Researcher: The target is the Activator of Hsp90 ATPase homologue 1/2-like C-terminal domain-containing protein from a Thermoplasmata archaeon, possibly just one domain of it: MEVITIVQEIELAGSPSTVYEAYMDGAQHAEFTGMPAESDPREGGKMMAGGGYIHGTYTELVPGKRIVQTWHAADFPEGQDSRLELELEPTGTGTLLRMTHSGVPEDIRDEIDEGWKRHYWNLLARYLAGDVGN

The starting binder is a nanobody, numbered sequentially rather than by an antibody scheme: QVQLQESGGGLVQPGGSLRLSCAASGFTLSTYSMRWYRQAPGEEREFVAFIRRKSGYTNYADSVKGRFTISRDNGKNTLYLQMNSLKPEDTAVYFCVAGDGFVPASWGQGTQVTVSS

Predicted starting complex, target first:
């Protein structure tokens, strides 16, 4: 059994606090992804996304800076969790989000990598940029 | 054009069984991971079952494990959900969903399942 690490970066509109809350608040998470989500935004708190397709537990939270959680999707073998780390840094006009997703089974790497791009970060970027037209 | 059409819903008593079908057209079903979702009255959409493209690996929501089975017939380009030991809380509109990656891209129209005595 081999696992790999996926690293992605994206520039986003809004402050690090705004980006942090968009992910951590269940209602905002649901709005930008277009799927039901729930979030208990505390260390040890649980999250659910994709209408139950994704679940995890927050393990380290630094408001506006860092989110670390366990992460499991139905794509994963039963009982196999991964580690998702989101780091937020201010830029001159917004926020740099760096994702490090480790413990991803290698045989589904491309599916998970593309899923993050198409169904999370691109959608989050549109949500944050289009808040007036929402 | 990609289309998904669910069928097989209906009214059933608690403890009963139904088999849902989802016919795919405009694409080859086995080249996409397929999913069933459901939406109960007044509730949000909820994940039910998953089958991976190619390998056929399956996974389920905890609430349906051991009772529901997802499968596909590549020769008929059709996805199935066998639902056994049905409970009133399984009452919902059931959707089949296609996607590449962990968020679905295409949804069917849905089929109603009602479990009541």
């Amino acid at each position: 059994m081999e696992v790999i690490t996926i690293v992605q970066e994206i520039e986003l509109a809004g402050s690090p606090s705004t980006v942090y809350e968009a992910y951590m608040d269940g209602a905002q998470h649901a709005e930008f992804t277009g799927m039901p989500a729930e979030s208990d935004p505390r260390e040890g708190g649980k999250m659910m996304a994709g209408g139950g397709y994704i679940h995890g537990t927050y393990t380290e939270l630094v408001p506006g800076k860092r989110i670390v959680q366990t992460w499991h999707a139905a794509d994963f073998p039963e009982g196999q969790d991964s580690r998702l780390e989101l780091e937020l840094e201010p830029t001159g006009t917004g926020t740099l989000l760096r994702m490090t997703h480790s413990g991803v089974p290698e045989d589904i790497r491309d599916e998970i990598d593309e899923g993050w791009k198409r169904h999370y970060w691109n959608l989050l970027a549109r949500y944050l940029a289009g808040d007036v037209g929402n | 054009q990609v289309q998904l059409q669910e069928s097989g819903g209906g009214l059933v008593q608690p403890g009963g069984s139904l088999r849902l079908s989802c016919a795919a057209s405009g694409f080859t079903l086995s080249t996409y991971s397929m999913r069933w979702y459901r939406q109960a009255p007044g509730e949000e959409r909820e994940f039910v079952a998953f089958i991976r493209r190619k390998s056929g690996y399956t996974n389920y929501a905890d609430s349906v494990k051991g009772r529901f089975t997802i499968s596909r017939d590549n020769g008929k380009n059709t996805l199935y959900l066998q639902m056994n030991s049905l409970k009133p809380e399984d009452t919902a509109v059931y959707f089949c969903v296609a996607g590449d990656g962990f968020v679905p891209a295409s949804w069917g129209q849905g089929t109603q399942v009602t479990v009541s005595s």

Where does it sit?

Modeller: Every structure and binding outcome here is a computed prediction, with no measurement behind it. The binder's CDR3 rests Phe102 against a largely hydrophobic target patch that includes Tyr53, Trp71, Ile112, Trp116 and Tyr120. CDR2 meets the target's acidic loop from Ala74 to Glu78 and its helical Glu111, while framework residues lie against target Met35, Gly50 and Gly51. This design is our first baseline.

Researcher: What does S33T+Y57A do?

Modeller: It is expected to hurt. In the baseline, binder Ser33 grazes target Glu111, while Tyr57 in CDR2 lies against target Phe76 and Pro77 and hydrogen bonds to that loop's backbone. Alanine lacks the ring and hydroxyl for this, but the candidate cannot be placed reliably, and either mutation could be responsible.

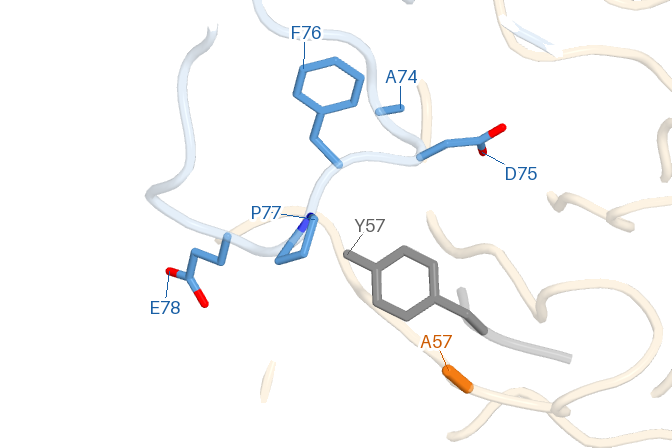
Y57A beside target Phe76, Pro77 and Glu78, with the old side chain gray, the new one orange and target residues blue. Each close-up shows one of several predicted models, with close polar atoms joined by dashes; the discussion ignores those that don't recur across predictions.

Researcher: And R53W+F102W?

Modeller: This pair is also expected to hurt. Binder Arg53 forms a salt bridge with target Glu111, which tryptophan cannot do, and a larger ring may fit poorly where Phe102 meets the hydrophobic patch. Both are inferences, since the candidate's position is uncertain.

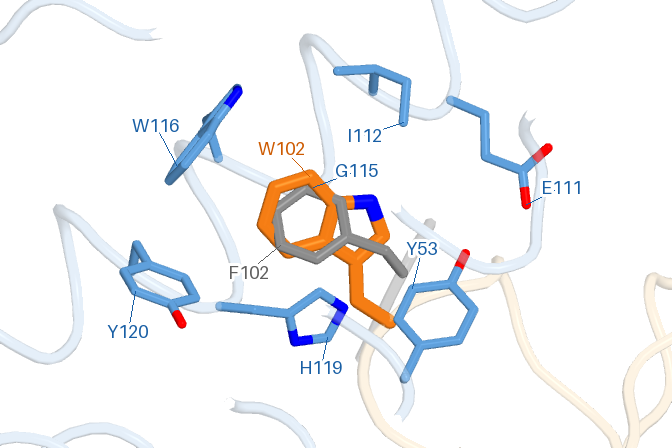
F102W among target Tyr53, Ile112, Trp116 and Tyr120.

Researcher: How about N59V+V103I?

Modeller: Expect it to hurt. Binder Asn59 touches target Ala74, and binder Val103 meets target His119 through packing and a backbone hydrogen bond. No dependable pose emerges, and the old contacts offer no clear explanation.

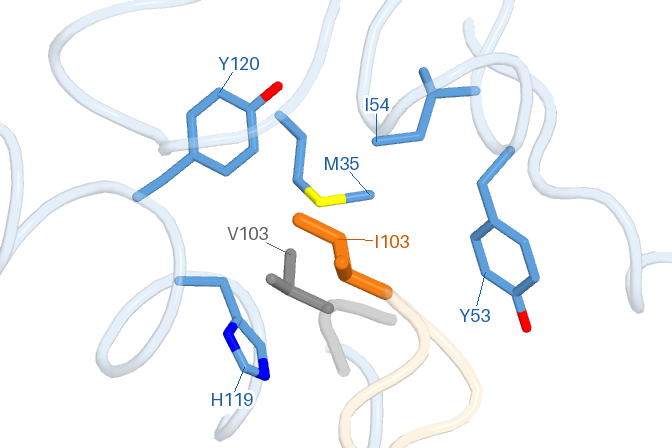
V103I near target Met35, His119 and Tyr120.

Researcher: What happens with A105L?

Modeller: That mutation is expected to help, and it enters the baseline. Ala105 in CDR3 has no consistent target contact, whereas leucine reaches target His119. The longer nonpolar side chain plausibly adds enough packing to outweigh binder Asn59 no longer resting on target Ala74.

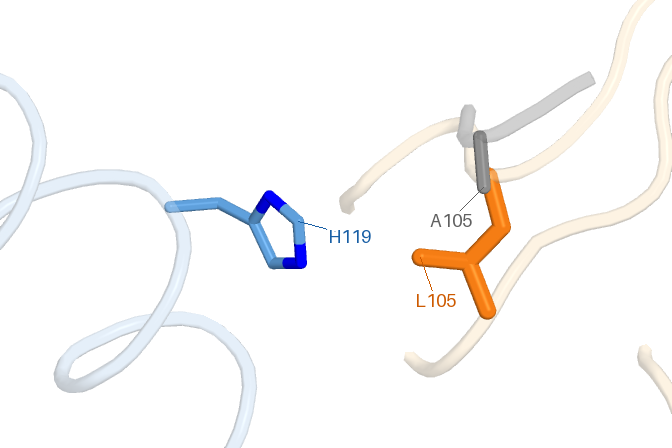
A105L next to target His119.

Researcher: And F102R?

Modeller: It is expected to hurt badly. The binder's aromatic ring gives way to a flexible, charged side chain, and the complex is no longer predicted with confidence. The hydrophobic patch around target Trp71, Ile112 and Trp116 probably has little to offer a charge.

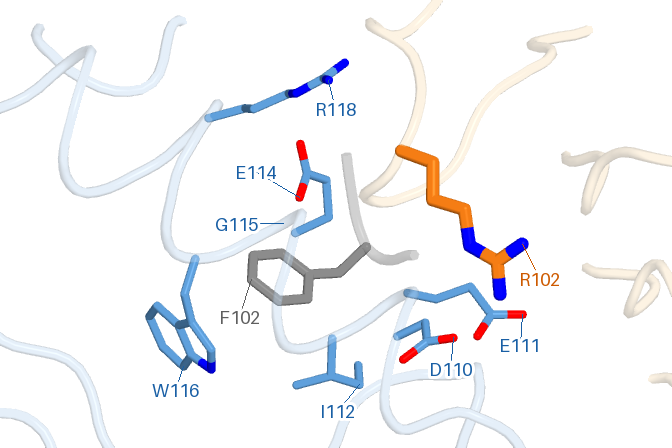
F102R laid onto the earlier design's pose, near target Ile112, Gly115 and Trp116.

Researcher: What about R52G+V103I?

Modeller: Together they are expected to hurt. In this baseline, binder Arg52 hydrogen bonds to the target's Asp75 backbone, pairs with its Asp107 and leans on its Ile108, while binder Val103 touches target His119. Glycine has no side chain to replace arginine's, but without a reliable pose or separate candidates, the blame stays unassigned.

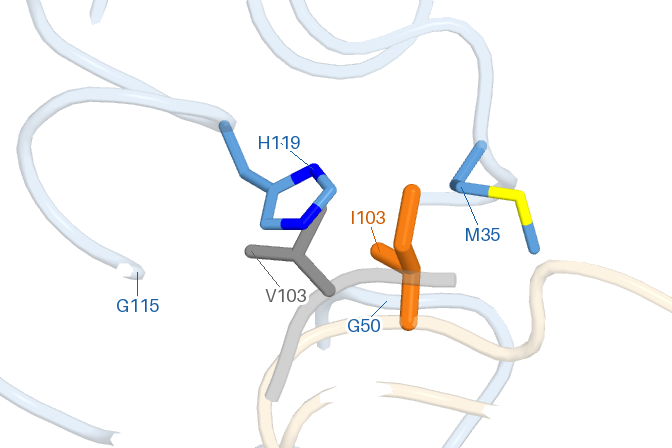
V103I with target Met35, Gly50, Gly115 and His119.

Researcher: How does R52N+Y57L fare?

Modeller: It too is expected to hurt. Asparagine lacks the reach and charge that binder Arg52 offers target Asp107, and leucine cannot make binder Tyr57's hydrogen bond to the target's Phe76 backbone. CDR2 may lose its hold, though the new contacts are unresolved.

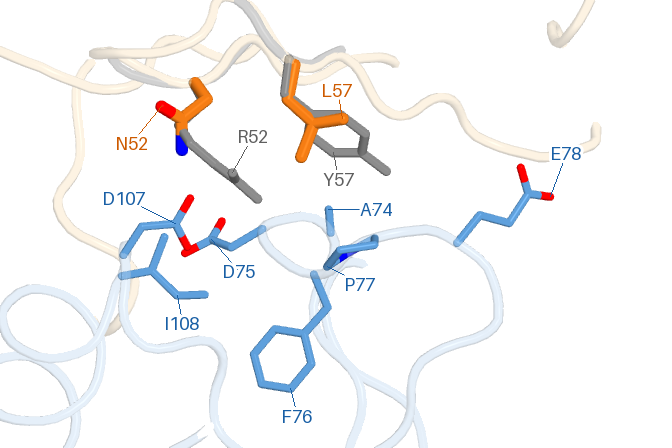
R52N+Y57L laid onto the earlier design's pose, beside target Asp75, Phe76, Pro77 and Asp107.

Researcher: And R35I+N59D?

Modeller: This candidate is expected to help greatly and becomes the baseline. In CDR1, Ile35 keeps arginine's packing against target Tyr53 without its hydrogen bond. In CDR2, Asn59's hydrogen bond to the target's Ala74 backbone gives way to one from Asp59 to its Glu78 backbone, plus contact with its Pro77.

The whole pose shifts. Binder Ser33 now hydrogen bonds to target Asp75 and binder Phe50 reaches target Phe76, while framework Tyr37 and Glu44 lose contacts. A compact nonpolar neighbour may suit target Tyr53 better, but the credit belongs to the pair.

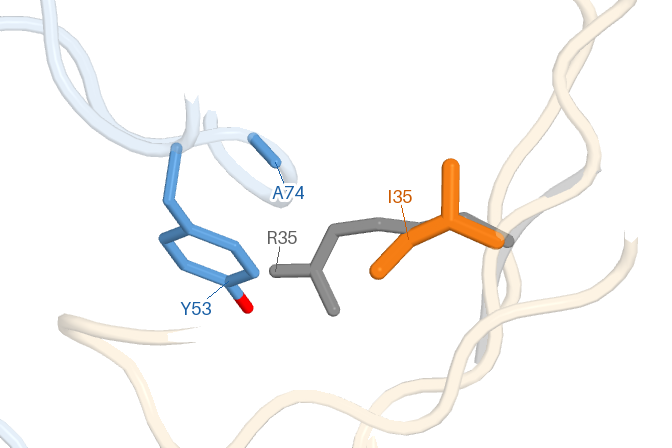
R35I by target Tyr53 and Ala74, with the old binder laid onto the new pose.

Researcher: What does F50H+P104S do from there?

Modeller: It is expected to hurt severely. Binder Phe50 spans target Asp75, Phe76 and Pro77, but histidine retains only Asp75. Binder Pro104 sits against target Met35 and Tyr53, whereas serine merely brushes the target's Gly50 and Tyr53. A new backbone hydrogen bond from binder Gly101 to target Asp75 apparently cannot repay the lost packing.

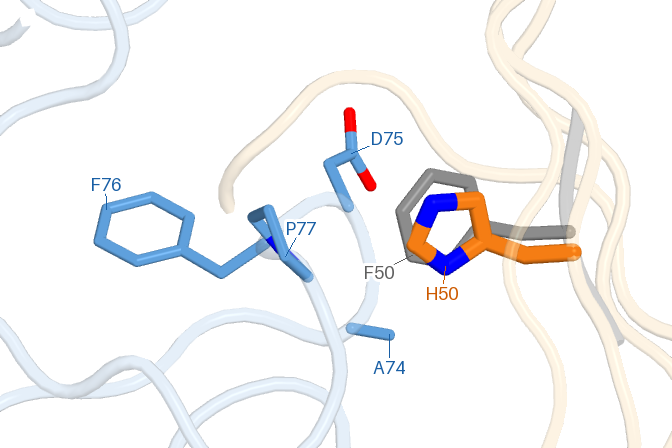
F50H beside target Asp75, Phe76 and Pro77.

Researcher: And S33H+R52S?

Modeller: Expect that to hurt a great deal. Both original binder residues hydrogen bond to target Asp75, and Arg52 also forms a salt bridge with target Asp107. Histidine may be too bulky and serine too short, though there is no trustworthy pose to confirm either.

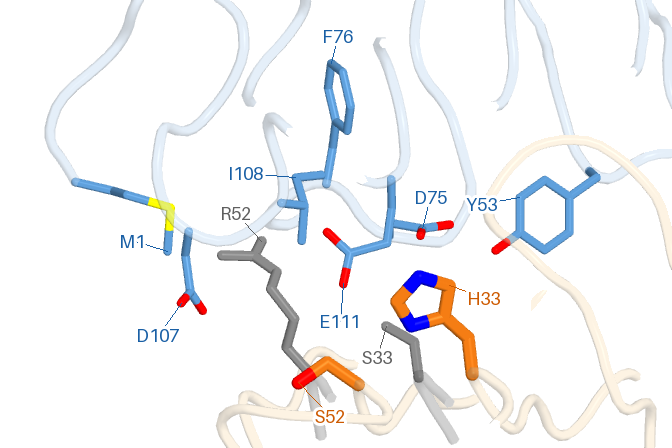
S33H+R52S near target Asp75, Asp107 and Ile108.

Researcher: What about D100P?

Modeller: Proline there is expected to hurt sharply. Asp100 in CDR3 touches and hydrogen bonds to target His119. The candidate has no settled placement, but proline removes the carboxylate and constrains the backbone, which could distort the loop carrying binder Phe102.

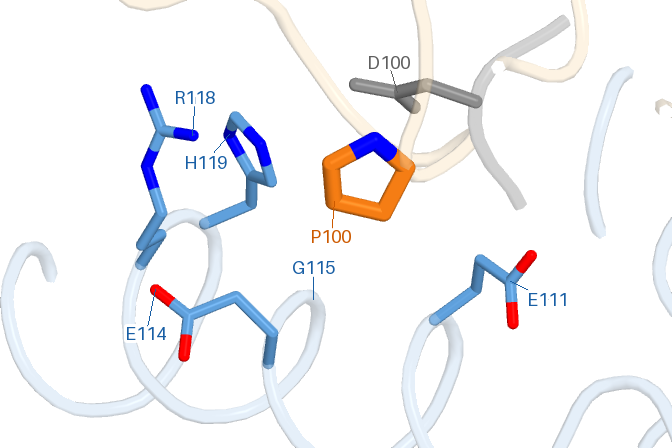
D100P near target Gly115, Arg118 and His119.

Researcher: And R52S alone?

Modeller: Even alone, it is expected to hurt greatly, so S33H is not needed for a large loss. The pose is again uncertain. Serine probably cannot reach across target Asp75, Asp107 and Ile108 as the long, positive arginine does.

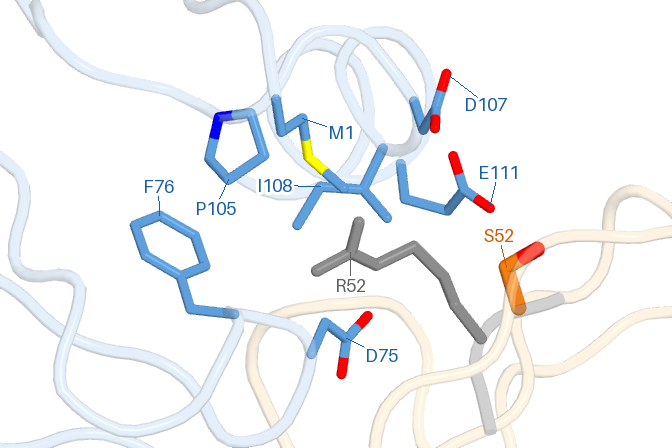
R52S with target Asp75, Asp107 and Ile108.

Researcher: How does R52K+D59F compare?

Modeller: It is expected to hurt considerably. Binder Lys52 keeps the salt bridge to target Asp107 but loses the bond to the target's Asp75 backbone and the packing on its Ile108. Binder Phe59 lies along target Phe76 to Glu78 without aspartate's hydrogen bond, and binder Phe50 comes off target Phe76 and Pro77. Charge alone may not replace arginine, though the new ring could equally be the problem.

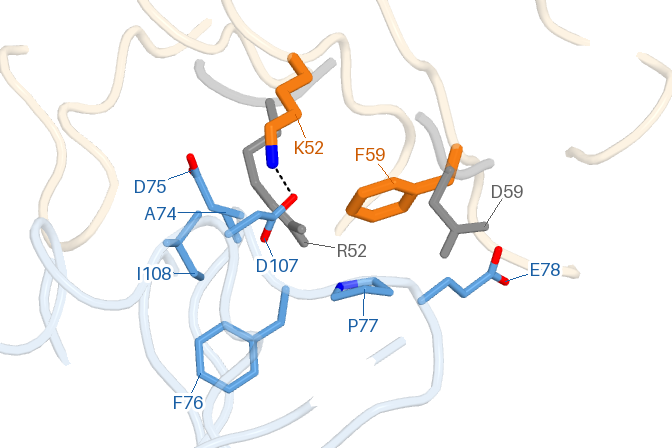
R52K+D59F near target Asp75, Phe76, Pro77, Glu78 and Asp107.

Researcher: And F50I+V103F?

Modeller: These are expected to help, and both join the baseline. Binder Val103 touches target Met35 and His119; phenylalanine keeps those and adds the target's Gly50, Ile54 and Tyr120. Binder Pro104 and Trp107 also gain contacts around target Gly50. Meanwhile, binder Ile50 only skims the loop that Phe50 covered, and binder Arg52 stops packing against target Asp107 and Ile108. Fuller packing by CDR3 plausibly outweighs those losses, although neither mutation is assessed alone.

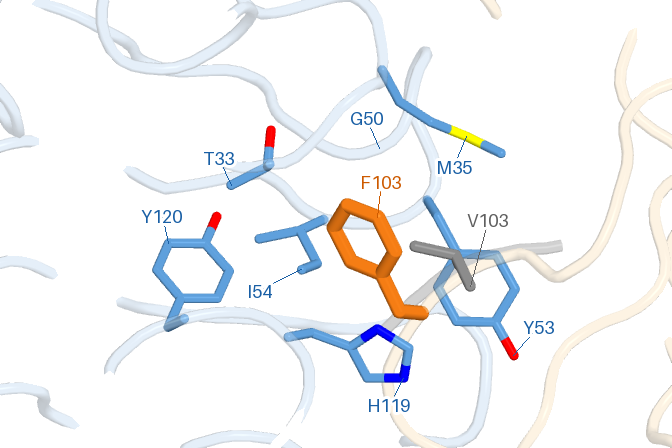
V103F among target Met35, Gly50, Ile54, His119 and Tyr120.

Researcher: What happens with R52E+R53N?

Modeller: That combination is expected to hurt. Binder Glu52 loses arginine's hydrogen bond to the target's Asp75 backbone, and binder Asn53 loses the salt bridge to target Glu111. Binder Asp100 gains packing on target His119, but making CDR2 more negative here probably suits the acidic surface poorly.

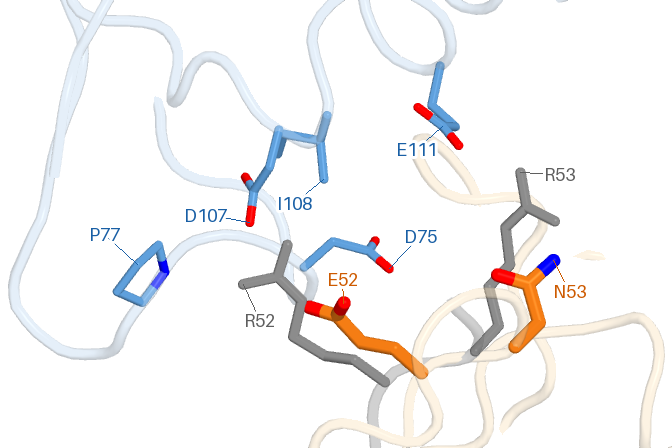
R52E+R53N near target Asp75, Asp107 and Glu111.

Researcher: And F103Q?

Modeller: Expect it to hurt badly. Binder Gln103 still touches target Met35 and His119, even hydrogen bonding to the latter, but gives up the target's Gly50, Ile54 and Tyr120. Other contacts rearrange, and binder Lys54 loses its salt bridge to target Glu111. This single mutation suggests that broad nonpolar packing is worth more here than a hydrogen bond.

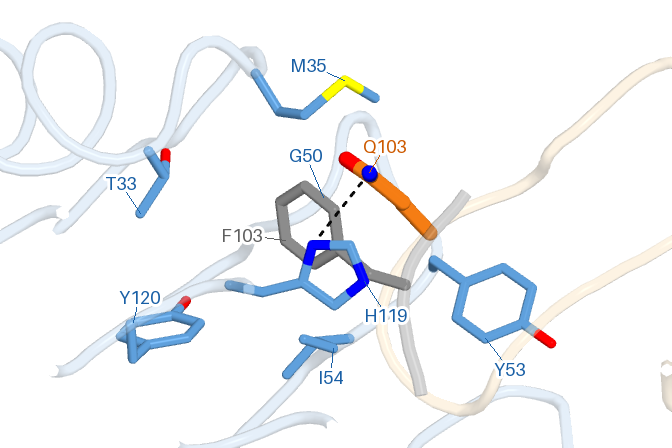
F103Q among target Met35, Ile54, His119 and Tyr120.

Researcher: What about R52Y+L105F?

Modeller: It is expected to hurt substantially. Binder Tyr52 keeps the hydrogen bond to the target's Asp75 backbone and adds packing there. Binder Leu105, by now just grazing target Met35, becomes a phenylalanine with no stable contact. Those local changes hardly explain the drop, though binder Ile35, Arg45 and Phe47 also lose contacts, hinting at poorer seating.

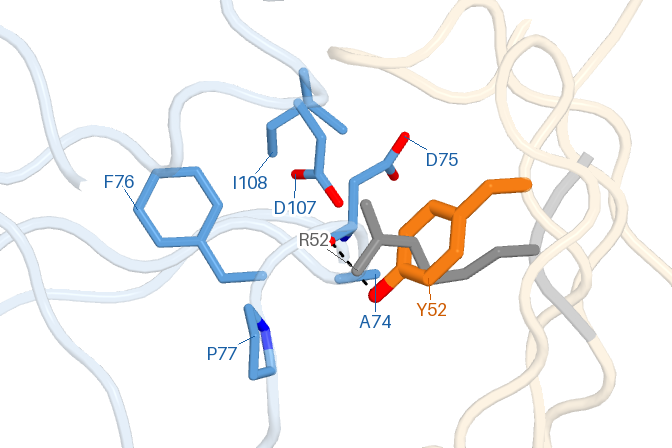
R52Y beside target Asp75, Pro77 and Asp107.

Researcher: Which design comes out best?

Modeller: The one carrying R35I+F50I+N59D+V103F+A105L, predicted to bind far better than the start, with a confidently modelled interface: QVQLQESGGGLVQPGGSLRLSCAASGFTLSTYSMIWYRQAPGEEREFVAIIRRKSGYTDYADSVKGRFTISRDNGKNTLYLQMNSLKPEDTAVYFCVAGDGFFPLSWGQGTQVTVSS

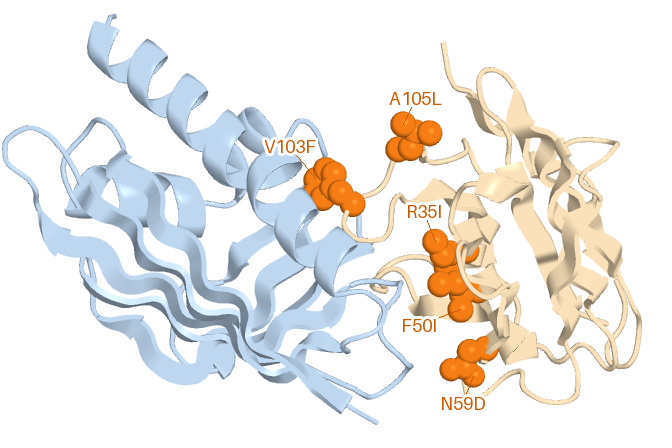
The final complex, with the target pale blue, the binder pale orange and side chains that differ from the start as orange spheres.

Researcher: So what does this target want from a binder?

Modeller: The predictions favor aromatic packing from CDR3, with binder Phe102 against target Trp71, Ile112 and Trp116, and binder Phe103 against target Met35, Ile54 and Tyr120. Binder Ile35, Pro104 and Trp107 extend that nonpolar surface around target Tyr53.

Around this core they favor specific polar contacts: binder Ser33 and Arg52 to target Asp75, binder Asp100 to target His119, and the binder's positive Arg53 and Lys54 to target Glu111. Binder Leu105 helps when introduced, though its contact later fades, while Asp59 and Ile50 arrive only in pairs, so their own worth is unknown.

They disfavor arginine at binder position 102, glutamine at 103, proline at 100 and serine at 52. Every candidate replacing Arg52 fares worse, although most carry another mutation too.